The target was a DNA-binding domain-containing protein from Neisseriaceae: MSATTPLPALIAEAYRLFAPCRATFPLAVCNCACCSPQDFQRELLRFPLRQIPADYLYAYLSSVPSDDQAATARDMKHFLPRILEAVTRGEDIRSLDEMRLDKLCCGLPEVWASDELDFLHRFARAWFASLLNGQNAALPAIQSADPHTTLLTFHYAGLDCTAELLAVWTQHADHPAALAAFVALWTAMPVGSSQWRERFYLPAEHHIRPERFTQPLLQWFDDPATRATFQAALETALLEDRAPADEIPLWENCYDWLGMMLKPA

The starting minibinder had this sequence: MTLLEKLEGILRYMASLKKDLDIIIIKLPLAGNDGRFVRKTIKDYNKVLRHYRKVEASEIEAKEEIKKARAKGEKV

Structure prediction before any mutation:
């Protein structure tokens, strides 16, 4: 288990790694008045990268990308260090948190070098771990407390990391935030209805790849090893009074359910 | 950029905002009892809806511009 690089160091690394990536006018997005009109694009490009205001990022990230995905992704690489910095600071840069990185299109090999993708994997693990261990408590008002939104963020970016991040979640099962997130997932996932389980990932009509998201998530949740890990973590947390007082019955019910699922026939 | 290209861009943006609204509606049952998540989801819905309303106004204006150009015999 390698040590996790601190988030500020990863942000500094992003500014160095992506420094050669330059966006130029015109950006590969819709330039209508309600998206990114030409005057807006010129203003956005005039800011020093580190000083781009959150509302300019919001307008850019909300814009419809051009049909040329590679051009859009190359532009996005220029802005990426500032966007990741905004993510770690909880800045309001997109109405849907899971859509903040969708322009990256990490599946395009003509755009993404191996060292750039390796960096994104390290960032995704470090960011997800910080949410699971509660070390990023500076984001209480805007932060999505829901780990599945973070999983979706990287999935929509095209980064094939869902199984990798689920392993991080299991590794943090002894942390109260990771455990609370598991209980929340359990309450949201109807045990007797496959229709809700299928809907947990975004609908296929939104061009989601369920083999890269839904299948790994369900396989992980249904895995007896996962269930045993979280059952043991719930037992310890309940015995040591670590559960939030108003959630104790919910954690107890989740613990009991896991025990039933793990019983031999 | 032609007036028809401008209208097409507006319509694509409206479709994108509608997809966002559909996603937010799907997320509401997942909020459970987490008040912070519920408030965030409602905030996101209202932000997207405000943008959608602005784009509706832009659509109306673009359609009027096309009407006027066609009445004058201008290329759209």
């Amino acid at each position: 288990m390698s040590a996790t690089t601190p988030l500020p160091a990863l942000i500094a690394e992003a500014y160095r790694l992506f420094a050669p990536c330059r966006a130029t006018f015109p950006l590969a997005v819709c330039n209508c008045a309600c998206c990114s009109p030409q005057d807006f694009q010129r203003e956005l490009l005039r800011f020093p990268l580190r000083q781009i205001p959150a509302d300019y990022l919001y307008a850019y990230l909300s814009s419809v990308p051009s049909d040329d995905q590679a051009a859009t992704a190359r532009d996005m690489k220029h802005f990426l260090p500032r966007i990741l910095e905004a993510v770690t600071r909880g800045e309001d840069i997109r109405s849907l948190d899971e859509m903040r990185l969708d322009k990256l299109c990490c599946g395009l090999p003509e755009v993404w070098a191996s060292d750039e993708l390796d960096f994104l994997h390290r960032f995704a693990r470090a960011w997800f771990a910080s949410l699971l261990n509660g070390q990023n408590a500076a984001l209480p008002a805007i932060q999505s407390a829901d780990p599945h939104t973070t999983l979706l963020t990287f999935h929509y970016a095209g980064l094939d990391c869902t199984a990798e991040l689920l392993a991080v979640w299991t590794q943090h099962a002894d942390h109260p935030a990771a455990l609370a997130a598991f209980v929340a997932l359990w309450t949201a996932m109807p045990v007797g209805s496959s229709q809700w389980r299928e809907r947990f990932y975004l609908p296929a009509e939104h061009h989601i790849r369920p083999e890269r998201f839904t299948q790994p998530l369900l396989q992980w949740f249904d895995d007896p090893a996962t269930r045993a890990t979280f059952q043991a973590a719930l037992e310890t947390a309940l015995l040591e009074d670590r559960a939030p007082a108003d959630e104790i019955p919910l954690w107890e019910n989740c613990y009991d359910w896991l025990g039933m699922m793990l019983k031999p026939a | 950029m032609t007036l028809l290209e401008k209208l097409e861009g507006i319509l694509r943006y409206m479709a994108s905002l509608k997809k966002d609204l559909d996603i937010i509606i799907i997320k509401l049952p997942l909020a459970g009892n987490d008040g912070r998540f519920v408030r965030k989801t409602i905030k996101d819905y209202n932000k997207v809806l405000r943008h959608y309303r602005k784009v509706e106004a832009s659509e109306i204006e673009a359609k009027e511009e096309i009407k006027k150009a066609r009445a004058k015999g201008e290329k759209v």

All structures and binding effects here were computed, and would need to be checked by experiment.

We begin with p.Lys19Tyr, in the binder's first helix, whose predicted effect was negative. A flexible, charged side chain became an aromatic one, but neither version could be placed reliably on the target, so there were no contacts to explain the result. The starting design remained the running best.

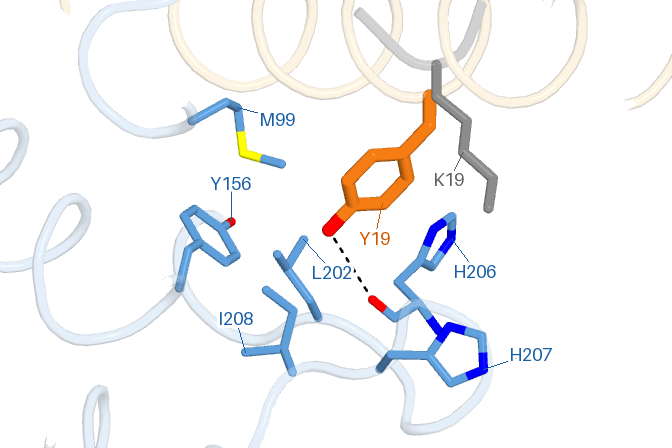
The p.Lys19Tyr site, with the old side chain in gray, the new one in orange, and target residues including Met99, Tyr156 and Leu202 in blue. Throughout, dashed lines are the polar contacts of just the one model drawn; the text follows the consensus of the predictions, so the two can differ.

In the same helix, p.Lys6Asn was expected to help greatly. The binder now took up a well-defined position, with Asn6 hydrogen-bonded to the backbone of target Ala33. A short, neutral amide suits an exposed stretch of backbone, and it may have anchored this end of the helix where the long lysine could not. This mutant became the running best.

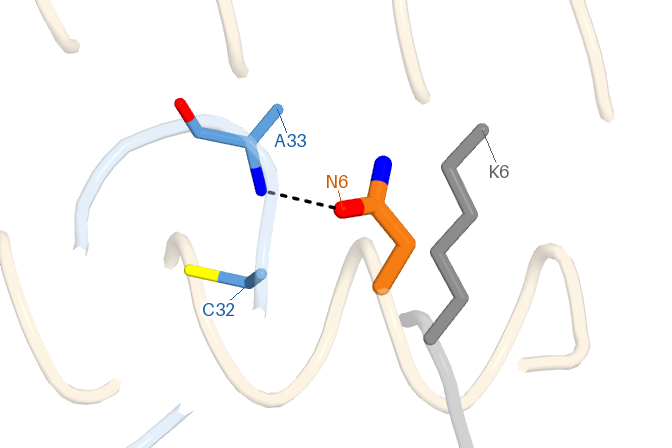
Mutation p.Lys6Asn beside target Cys32 and Ala33.

Further along that helix, p.Ile24Leu was predicted to be beneficial. Both isomers rested against target Leu96, but the binder shifted. Its Asp20 gained a salt bridge to target Arg94, and its Asp44 and His51 met target Ser95 and Tyr58, while its Tyr13 left target Ser62. The benefit plausibly came from this reseating of both helices, and Leu24 was carried forward.

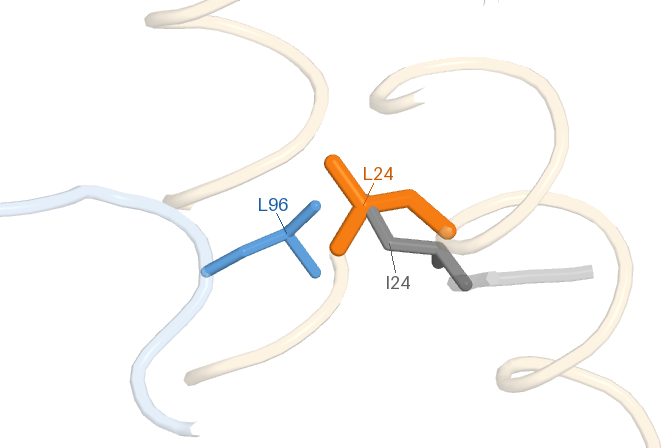
Mutation p.Ile24Leu with target Leu96.

In the second helix, p.Val55Ala had a positive predicted effect. Valine had pressed against target Cys34, whereas alanine only grazed it. Binder Arg12 also gained contact with target Val64, although the bridge from binder Asp20 to target Arg94 disappeared. The smaller side chain, which also favors helices, may have left the target's cysteine-rich loop more room. Ala55 joined Asn6 and Leu24 in the running best.

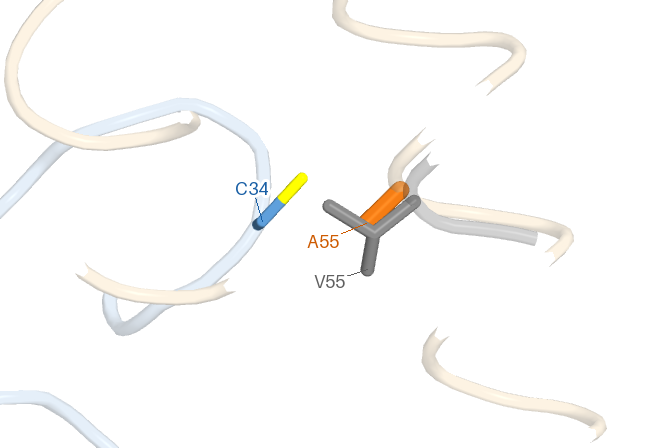
Mutation p.Val55Ala next to target Cys34.

Back in the first helix, p.Leu24Val was predicted to be neutral. Valine kept the hydrophobic contact with target Leu96. Binder Ile23 gained contacts with target Glu98 and Met99, binder Tyr13 replaced Arg12 against target Val64, and binder Asp44 left target Ser95. These exchanges may have cancelled out. Since valine branches near the backbone just as isoleucine does, branching alone could not explain the earlier preference. Leu24 stayed.

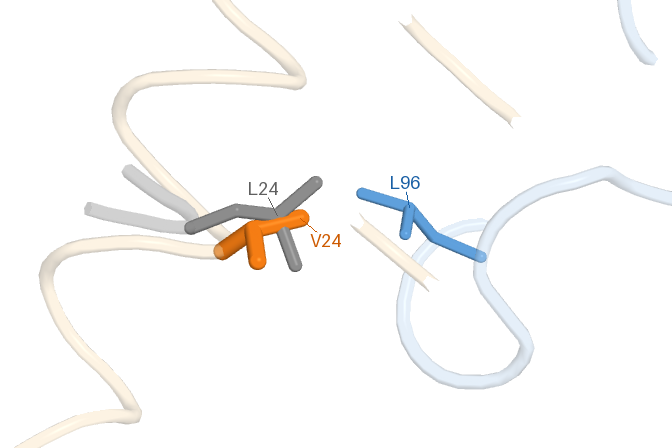
Mutation p.Leu24Val at target Leu96, with the old binder superimposed on the new pose.

The mutant p.Leu30Gln, late in the first helix, was expected neither to help nor to hurt. Leucine had no consistent partner, while glutamine lay against target Arg199 and made a backbone hydrogen bond with it. A polar contact must repay the cost of displacing water, which may be why this one brought no advantage. It was not kept.

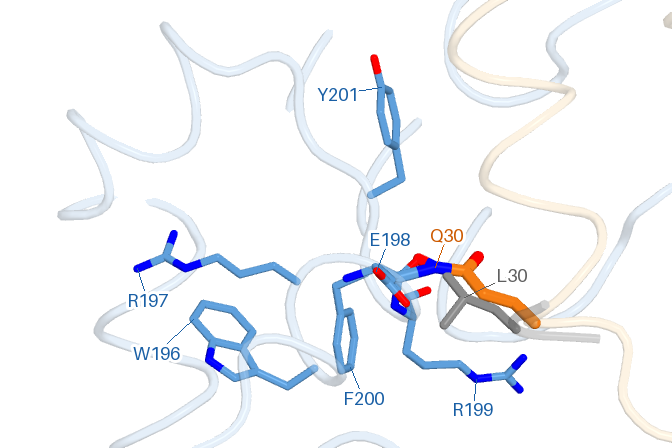
Mutation p.Leu30Gln alongside the target stretch from Trp196 to Tyr201.

For p.Phe37Tyr, in the second helix, the predicted effect was negligible. Phenylalanine had only brushed target Asp146; tyrosine made fuller contact and a hydrogen bond, as its added hydroxyl allows. The aspartate was perhaps about as well served by water, and the running best kept Phe37.

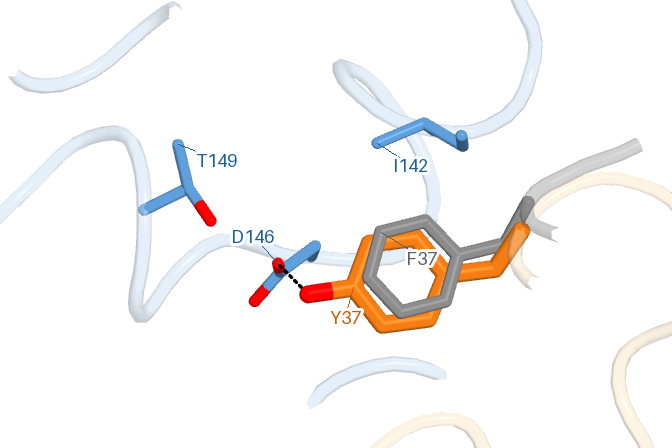
Mutation p.Phe37Tyr near target Ile142, Asp146 and Thr149.

Two turns along, p.Asp44Asn was predicted to be neutral. Aspartate had sat against target Ser95, close to the like charge of target Asp97. Asparagine removed that pairing of charges, kept the serine contact and hydrogen-bonded to its backbone, while binder Ile23 reached target Leu202. The contacts looked favorable and did not explain the lack of benefit. Asp44 was retained.

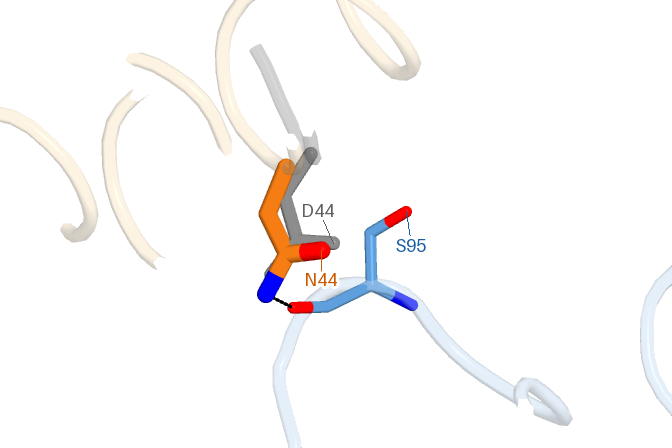
Mutation p.Asp44Asn with target Ser95.

Also in the second helix, p.Lys47His was expected to hurt badly. Lysine had done two jobs, lying against target Tyr58 and forming a salt bridge with target Asp92. Histidine, shorter and mostly uncharged, did only the first. Binder Lys40 took over the bridge amid other rearrangements, but binder Met1, Arg12 and His51 all lost contacts. Lysine's combination of reach and charge appeared hard to replace, and it stayed.

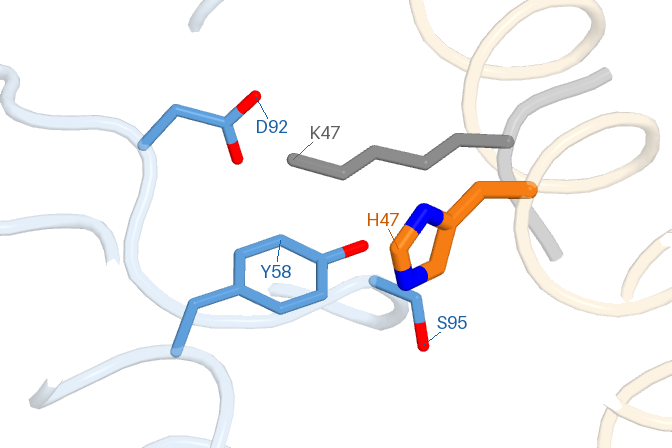
Mutation p.Lys47His among target Tyr58, Asp92 and Ser95.

One turn further, p.His51Asp was predicted to be deleterious. Histidine had leaned on target Tyr58, and aspartate made a hydrogen bond to it instead. The binder shifted, bringing its Phe37 against target Asp146 and its Lys47 against target Ser95, but taking its Arg12 off target Val64. The tyrosine seemed to prefer a ring's broad surface to a small charged partner, so His51 remained.

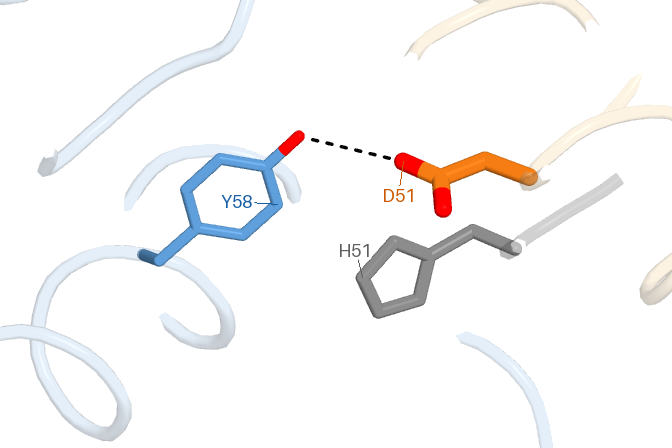
Mutation p.His51Asp beside target Tyr58.

In the first helix, p.Ile10Met made essentially no predicted difference. Isoleucine had touched both Cys32 and Cys34 of the target, while methionine touched only Cys34. Binder Phe37 settled against target Asp146, and binder Arg12 lost target Val64 and Asp67. Another hydrophobic side chain was apparently adequate here, but it was not adopted.

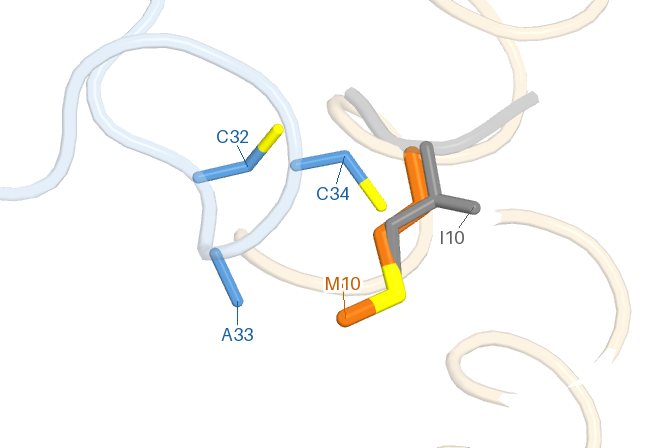
Mutation p.Ile10Met by target Cys32, Ala33 and Cys34.

Next door, p.Gly9Ile had a strongly negative predicted effect. Glycine had only skimmed target Cys30 and Cys32, and isoleucine made firmer contact with both. However, binder Asn6 lost its hydrogen bond to target Ala33, and binder Met1 left target Asn31 and Cys32. The added bulk probably wedged the start of the helix away from the loop, outweighing the contacts gained elsewhere. Gly9 was kept.

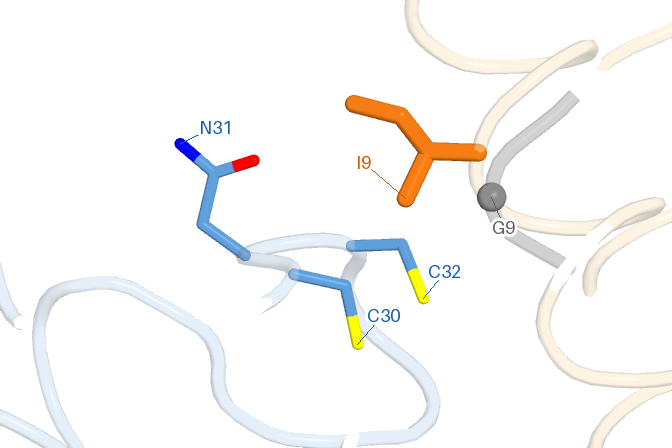
Mutation p.Gly9Ile with target Cys30, Asn31 and Cys32.

Toward the other end of that helix, p.Lys27Ile was expected to hurt. Lysine had formed a salt bridge with target Glu98, which the uncharged isoleucine scarcely reached. The binder moved, and although its His51 gained a hydrogen bond to target Tyr58, its Arg12 and Asp44 lost contacts. Losing the charge pair was the likely cause, and the running best did not change.

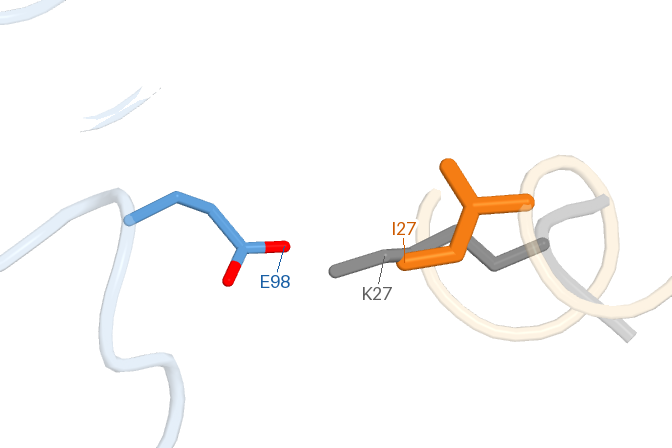
Mutation p.Lys27Ile at target Glu98, with the old binder overlaid on the new pose.

In the second helix, p.Phe37Val was predicted to be neutral. A glancing contact with target Asp146 gave way to an equally faint one with target Ser144. Together with the tyrosine mutant, this suggested that the position contributed little, with or without a ring. Phe37 stayed.

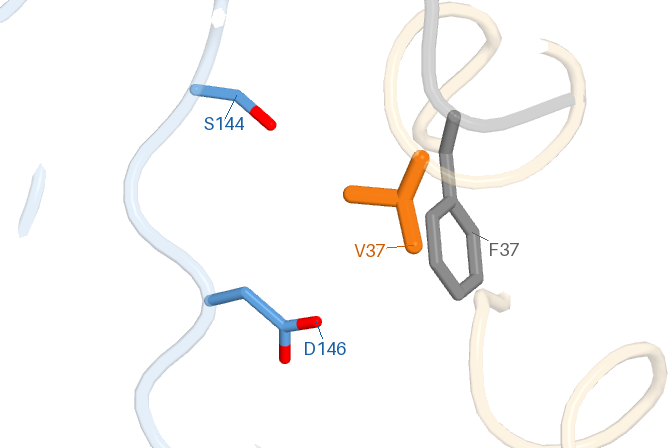
Mutation p.Phe37Val near target Ser144 and Asp146.

On the same helix, the predicted effect of p.Asp44Tyr was negative. Tyrosine kept the contact with target Ser95 and replaced the charge repulsion at target Asp97 with packing and a hydrogen bond. These contacts did not account for the outcome. Because asparagine had removed the charge without penalty, the ring's bulk was a possible cause. The mutation was dropped.

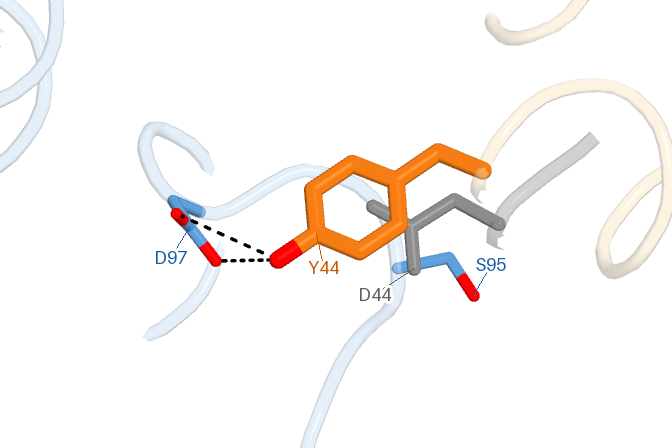
Mutation p.Asp44Tyr beside target Ser95 and Asp97.

The first-helix mutant p.Arg12Lys was expected to leave binding about the same. Arginine had lain against target Val64 and formed a salt bridge with target Asp67; lysine kept the charge but lost the bridge and hardly met the valine. As with p.Ile10Met, these contacts appeared dispensable. Arg12 remained.

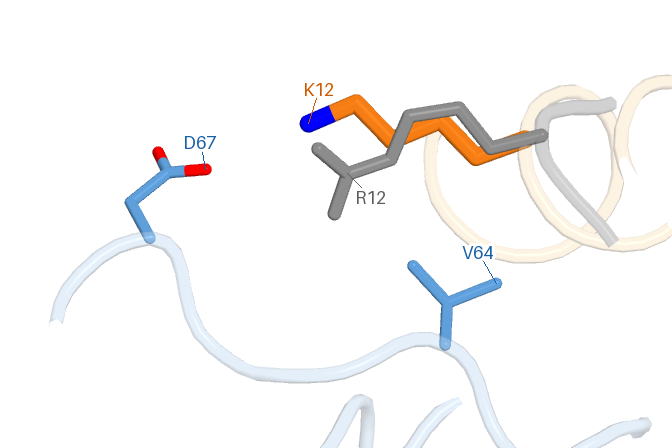
Mutation p.Arg12Lys with target Val64 and Asp67.

The best design overall was therefore p.Lys6Asn + p.Ile24Leu + p.Val55Ala, with a confidently modelled interface and a large predicted benefit over the start: MTLLENLEGILRYMASLKKDLDILIIKLPLAGNDGRFVRKTIKDYNKVLRHYRKAEASEIEAKEEIKKARAKGEKV

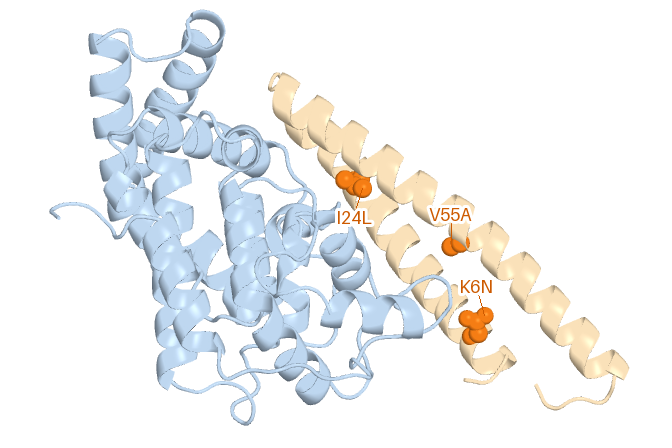
The final complex, with the target in pale blue, the binder in pale orange, and side chains that differ from the start as orange spheres.

So what did this target want from a binder? At its cysteine-rich loop, the predictions favored a close, uncrowded fit: binder Asn6 to bond with the backbone, little bulk at Gly9 and Ala55, and a hydrophobic residue at position 10, with Met1 and Tyr13 also touching the loop. Against target Leu96, they favored leucine or valine over isoleucine at binder position 24. They also favored long, positive side chains at binder Lys27 and Lys47, facing target Glu98 and Asp92, and the ring of binder His51 against target Tyr58.

Binder positions 12, 30 and 37 tolerated the substitutions tried, and position 44 accepted aspartate or asparagine. The predictions argued against bulk at positions 9 and 44, tyrosine at 19, aspartate at 51, and giving up Lys27 or Lys47. An extra contact or hydrogen bond was not, by itself, a reason to expect tighter binding.